Engineer: The surface our nanobody covers is a patch of strands and neighbouring loops on a thioesterase from Pseudomonadota.

The target is: MARIRLALPAQSLFQLTLPIRIQDINYGGHLSNSAILGLAHEARIAFLAQHGWQELNIEGCGIIMADAAIQFRAEAFHGEMLNISVGLMDAFEYGCDMFYRMVRESDAKEIALVKTALVFFDYGSRSKVAMPAAFASLIPG

The starting binder is: DVQLVESGGGLVQPGGSLRLSCAASESLSGISLIAWYRQGPGEQRELVAVISRKGGSEYADSVKGRFTISRDNAKNMVYLLMSNLRPEDTAVYYCNRLYGIPWGQGTQVTVSS

Backbone model:
Amino acid sequence: MARIRLALPAQSLFQLTLPIRIQDINYGGHLSNSAILGLAHEARIAFLAQHGWQELNIEGCGIIMADAAIQFRAEAFHGEMLNISVGLMDAFEYGCDMFYRMVRESDAKEIALVKTALVFFDYGSRSKVAMPAAFASLIPG
Amino acid sequence: DVQLVESGGGLVQPGGSLRLSCAASESLSGISLIAWYRQGPGEQRELVAVISRKGGSEYADSVKGRFTISRDNAKNMVYLLMSNLRPEDTAVYYCNRLYGIPWGQGTQVTVSS
């Protein structure tokens, strides 16, 4: 079985800093695996908001997450600040991948890499739809 | 919209030292993580070093122990002190927000025997 390896673009489109909250901590005392997706979700919302978008309204359509992959690099703890860089890659007709790099601000240590597959969707017709041109224009290459 | 401009590159012999400078167009204190990258001939751009606002740093394995990144927020400057240079350190060096865009022009470092 192949281990997950994320080969992510060197550049990102958006960054924000988020604190690791006590609710993000697992029983073992460090940032939980599931909380990493929650932090990525906050970053995605903030990225979309920068463009006047919401998950349910990006140029008139919404997005759904089709899959996700996480590469865990180091443990992180309550009260630490994470810089989360967000970018887009691997465009196709109905969507693309969004990636997230999480780096601890105190020591610049890489904490996690995340990739989520996004598909554009019309909730009215309950079908996937073509990615809006304005969104597609942000995707390198 | 802070611009970062690299300088200080040049021709240097193997084993030599060089200090690169990165000047910010506005206050550097608003930028949490700043990095030096490099791109050698025919190679992909690679991360060399990262420094946080408070001075914590990380280095690529290939330069650890030889390169030192430093940051002067009052002067809006970031530096890369390169020691014990090797021919494989030959590259265009870039300064940017960690994973940021756009890229500047870079500064050429050439280590020739």

Analyst: All structures and outcomes here are computed, and none is confirmed by experiment. Numbering runs sequentially along each chain, without an antibody scheme. Each step is compared with the incumbent, the best design so far.

Engineer: The first swap is Y99M in the binder's CDR3. The tyrosine lies against target S85 and R101, hydrogen-bonds to R101, and bonds to S12 through its backbone. What happens?

Analyst: Methionine comes out behind in the prediction, with no reliable placement on the target. Losing the ring and hydroxyl may be the cause.

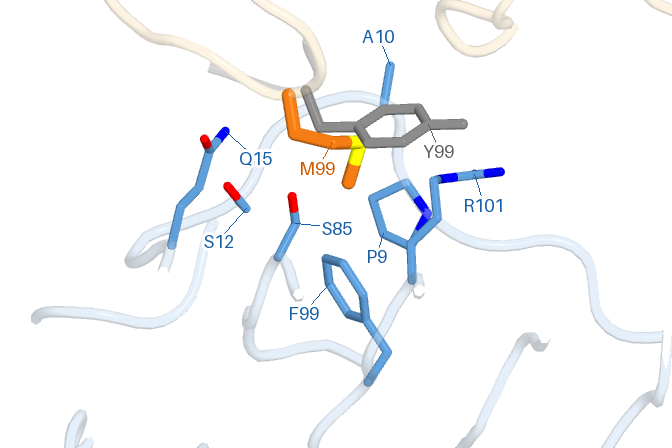
Y99M near target S12, S85 and R101, with the old side chain gray, the new one orange and target residues blue. These views use one predicted model apiece and draw its polar contacts as dashes; only those that persist from model to model count as bonds in the text.

Engineer: And Y99R, replacing the same tyrosine?

Analyst: It is expected to hurt, so tyrosine stays. The binding arrangement is uncertain, but arginine could bring an unwelcome positive charge near target R101.

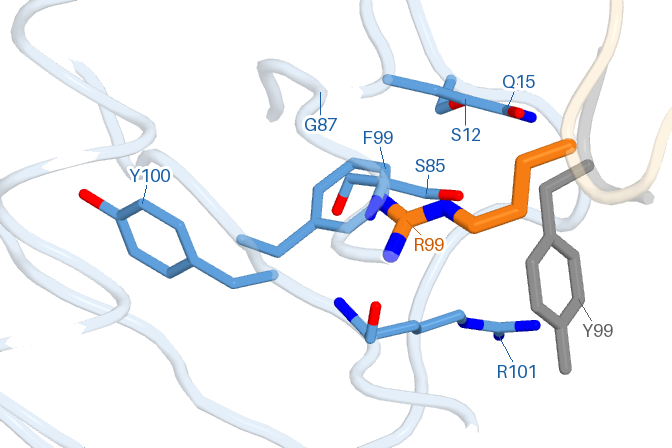
Y99R, overlaid on the earlier pose, near target S12, S85 and R101.

Engineer: In CDR2, E58 rests against target A108 and K109. What does E58Q do?

Analyst: It is predicted to improve binding and becomes the incumbent. Glutamine keeps those contacts and adds a hydrogen bond to the backbone of target D107. Its amide can donate a bond where glutamate cannot, and shedding negative charge near D107 may also help.

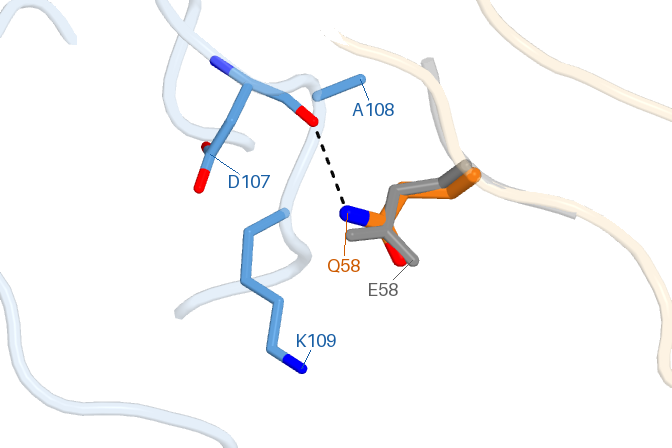
E58Q beside target D107, A108 and K109.

Engineer: Binder G56 only grazes target S106, D107 and A108. How does G56K fare?

Analyst: It comes out ahead in the prediction and is carried forward. Lysine settles against target D107, plausibly drawn by the opposite charge. Binder L33 also gains contact with target E105, while binder S52 gains contact with D107 and loses its hydrogen bond to the E105 backbone.

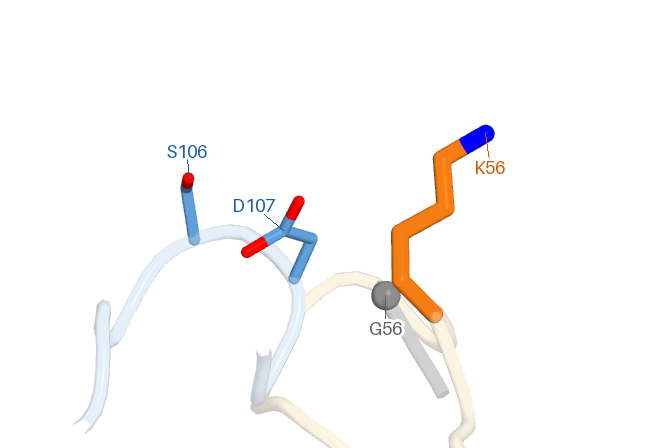
G56K beside target S106 and D107.

Engineer: G100 in CDR3 scarcely reaches target Q15. What about G100S?

Analyst: The prediction is essentially unchanged, so glycine stays. Serine forms a hydrogen bond to Q15, but that may only repay the cost of displacing water.

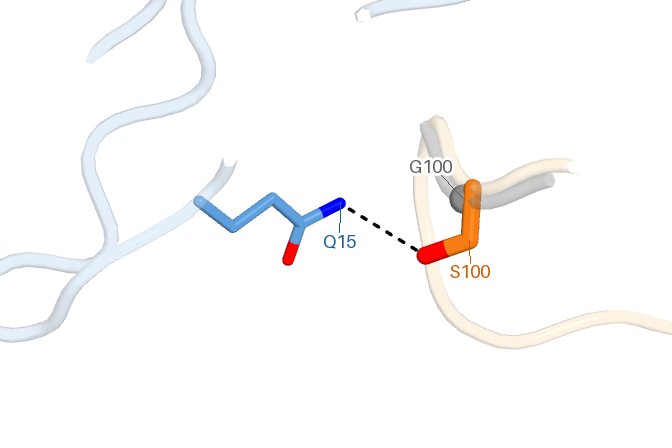
G100S beside target Q15.

Engineer: Q58W replaces the glutamine that bonds to target D107 and leans on A108 and K109. What follows?

Analyst: It is expected to hurt badly, and Q58 remains. No dependable pose emerges. Tryptophan may be too bulky to reproduce the amide's fit against this loop.

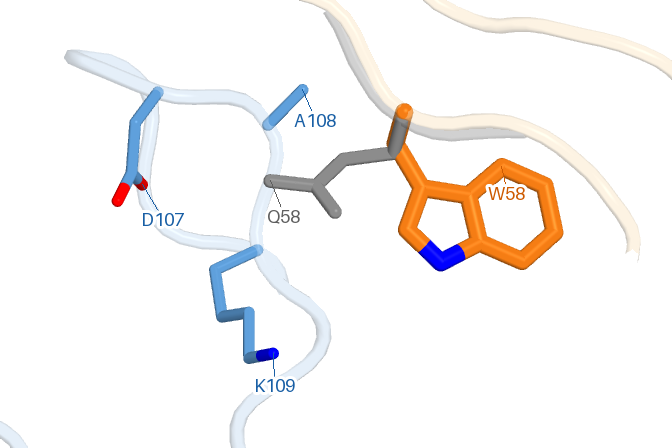
Q58W, overlaid on the earlier pose, near target D107, A108 and K109.

Engineer: This step combines L33N, S52K and Y99T. On the target, the leucine touches N83, V103, E105 and A108, the serine S106 and D107, and the tyrosine S12, S85 and R101. How does it compare?

Analyst: It falls far behind in the prediction and is dropped, without a trustworthy pose. Lost packing or crowding by lysine could contribute, but the blame cannot be divided.

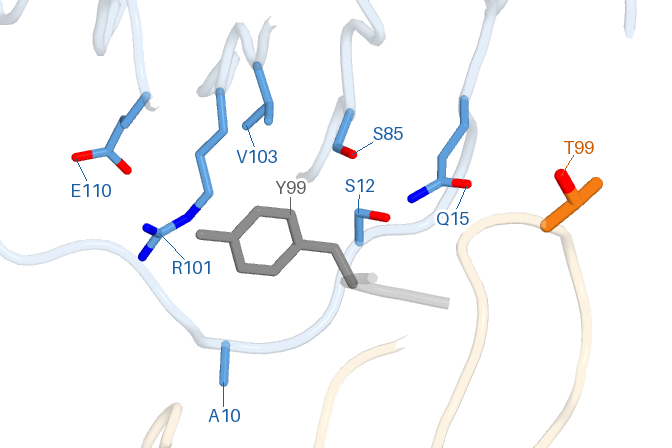
Y99T, overlaid on the earlier pose, near target S12, S85 and R101.

Engineer: Binder L98 sits against target V103, and its backbone hydrogen-bonds to Q15. What does L98F bring?

Analyst: It is predicted to impair binding, so leucine stays. Phenylalanine still meets V103, but the Q15 bond disappears. So do binder Y99's backbone-to-backbone bond with target S12, and the packing of binder S32 and I101 against target E105 and Q11, respectively. The larger ring may displace CDR3.

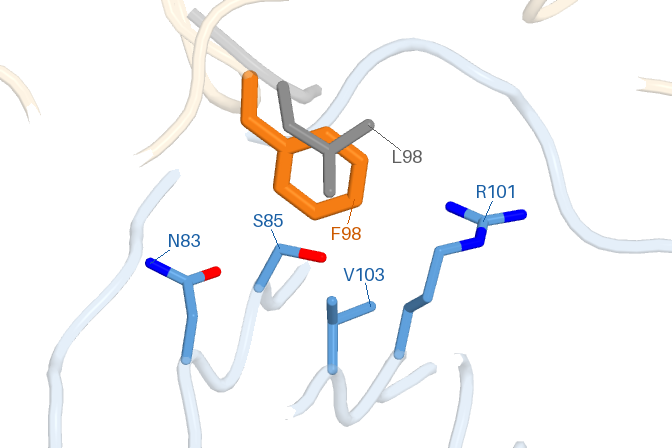
L98F near target N83, S85, R101 and V103.

Engineer: What about S32P, L98S and Y99F together? In CDR1, S32 touches and hydrogen-bonds to target E105, while the other two engage target S12, Q15, S85, R101 and V103.

Analyst: The set is expected to hurt severely and is discarded. Its contacts cannot be read with confidence. Proline restricts the backbone, serine offers less nonpolar surface, and phenylalanine lacks the hydroxyl; any of these might matter.

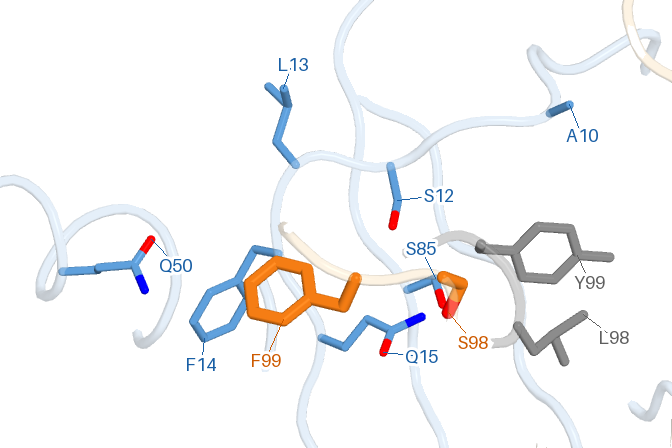
Y99F and L98S, overlaid on the earlier pose, near target S12, Q15 and S85.

Engineer: Binder S52 bonds to the backbone of target S106 and rests on D107. How does S52E do alone?

Analyst: It lands far behind in the prediction, leaving the incumbent in place. There is no reliable pose, but a longer, negative side chain probably fits poorly beside acidic E105 and D107 on the target.

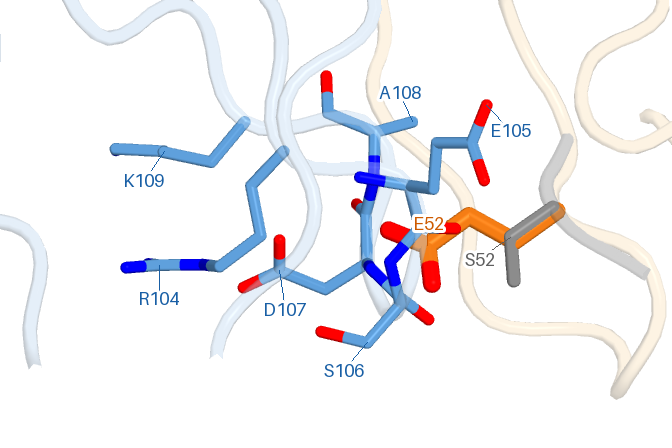
S52E, overlaid on the earlier pose, near target E105, S106 and D107.

Engineer: Y99H puts a different ring where tyrosine meets target S12, S85 and R101. What is the result?

Analyst: This swap is predicted to impair binding and is not kept. Histidine still lies against S85 and R101 and gains a bond to the target's A10 backbone. It keeps a bond to S12, but loses the backbone-to-backbone one and the hydrogen bond to R101. Tyrosine's reach seems to suit this site better.

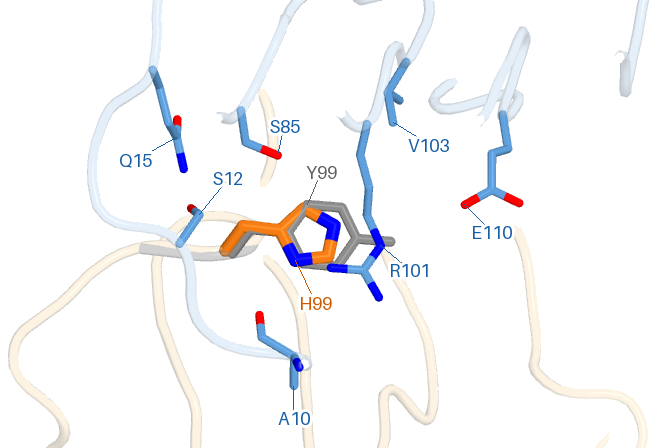
Y99H near target A10, S12, S85 and R101.

Engineer: Now take S32A, S52A and I101T. On the target, the first serine bonds to E105, the second bonds to S106 and touches D107, and the isoleucine meets Q11. What happens?

Analyst: Together they are expected to help, and all three enter the incumbent. Both serines' hydrogen bonds vanish, while packing against target E105, D107 and Q11 persists. The contacts do not explain the gain, and no single swap can take the credit.

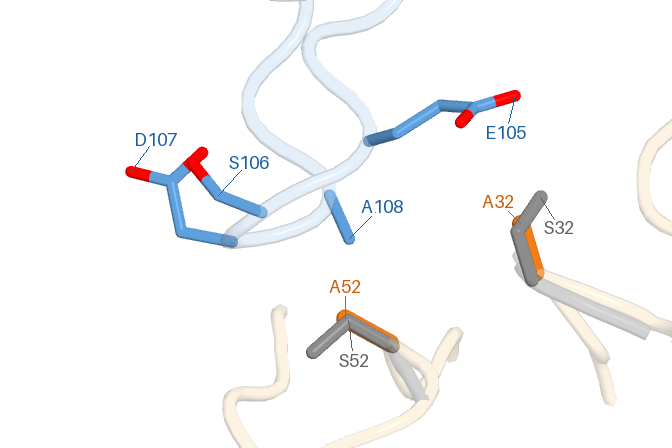
S52A and S32A near target E105, S106, D107 and A108.

Engineer: On this new incumbent, L98 still contacts target Q15 and V103. How does L98F fare here?

Analyst: Again it comes out behind in the prediction and is set aside. Both contacts survive this time, yet binder Y99 again loses its backbone-to-backbone bond with target S12. That recurring loss suggests the ring disturbs its neighbour.

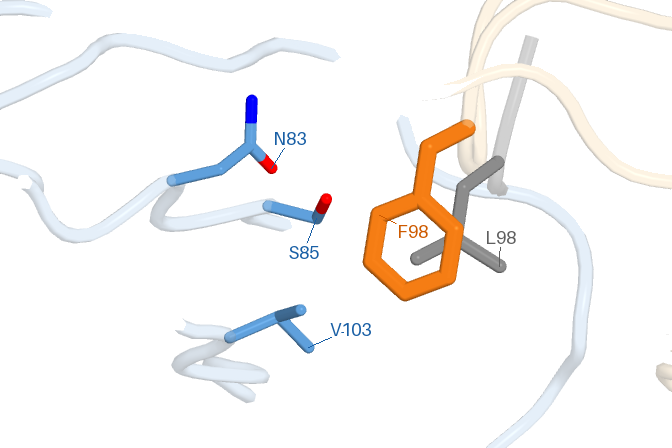
L98F near target N83, S85 and V103.

Engineer: What of S29L, G30S and S57A? Binder S29 and G30 have no lasting contact, and S57 just brushes target D107.

Analyst: The prediction stays about level, and none is adopted. None of the new residues steadily engages the target, which probably explains it.

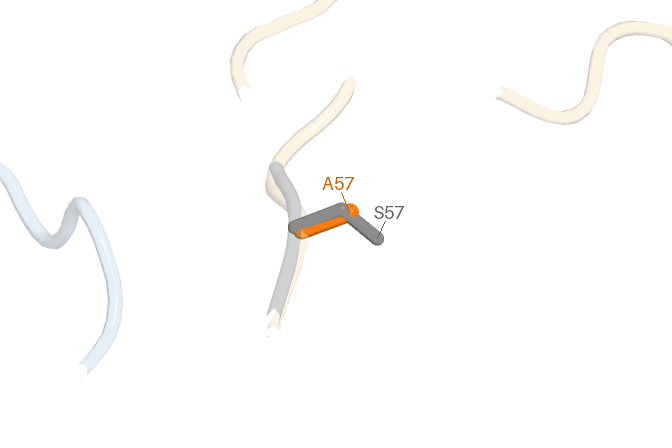
S57A, with no target residue close enough to draw.

Engineer: And G30S by itself, at that same non-contacting glycine?

Analyst: Predicted binding hardly moves, so glycine remains. Serine also finds no steady partner, presumably lying too far from the target.

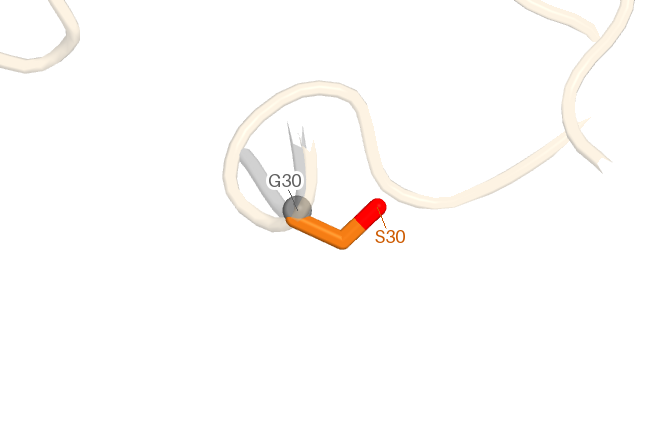
G30S, with no target residue close enough to draw.

Engineer: Consider L33S, A52P and Y99H. On the target, the leucine covers N83, V103, E105 and A108, the alanine meets D107, and the tyrosine holds S12, S85 and R101. Where does that leave us?

Analyst: The combination is predicted to impair binding sharply and is rejected. No credible placement appears. Y99H is already unfavourable alone on an earlier incumbent; shrinking L33 or stiffening CDR2 may add to the damage.

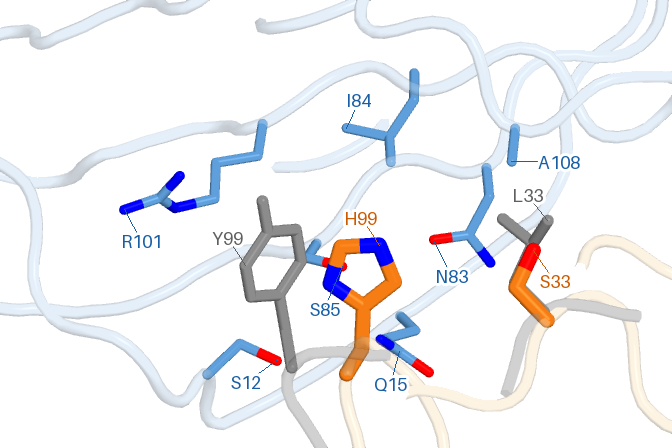
Y99H and L33S, overlaid on the earlier pose, near target N83, S85, R101 and A108.

Engineer: Binder T101 lies against target Q11. What does T101G change?

Analyst: It makes no clear difference to the prediction, and threonine stays. Glycine only skims Q11, suggesting that this side-chain contact contributes little.

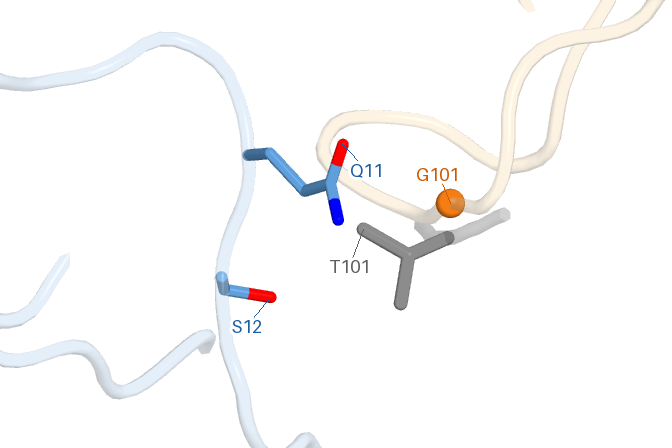
T101G beside target Q11 and S12.

Engineer: Which design is best overall?

Analyst: The incumbent carrying S32A, S52A, G56K, E58Q and I101T. It comes out far ahead of the start in the prediction, with a moderately confident interface.

Its sequence is: DVQLVESGGGLVQPGGSLRLSCAASESLSGIALIAWYRQGPGEQRELVAVIARKGKSQYADSVKGRFTISRDNAKNMVYLLMSNLRPEDTAVYYCNRLYGTPWGQGTQVTVSS

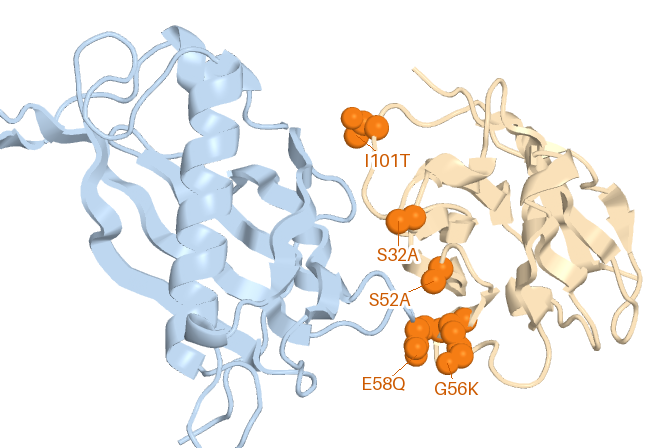
The whole final complex, with the target pale blue, the binder pale orange and side chains that differ from the start as orange spheres.

Engineer: What does this target want from a binder?

Analyst: In CDR3, the predictions favor leucine at 98 against target V103, and tyrosine at 99 across S85 and R101, with backbone bonds to target Q15 and S12. Binder L33 and V50 supply further nonpolar contact, though neither is changed alone.

Along the target's acidic loop from E105 to K109, they favor a neutral amide at binder position 58 and lysine at 56. Alanines suit binder positions 32 and 52, at least alongside T101. The swaps tried at 29, 30, 57 and 100 matter little. In the binder, the predictions argue against bulky rings at 58 or 98, glutamate at 52, and giving up the tyrosine at 99.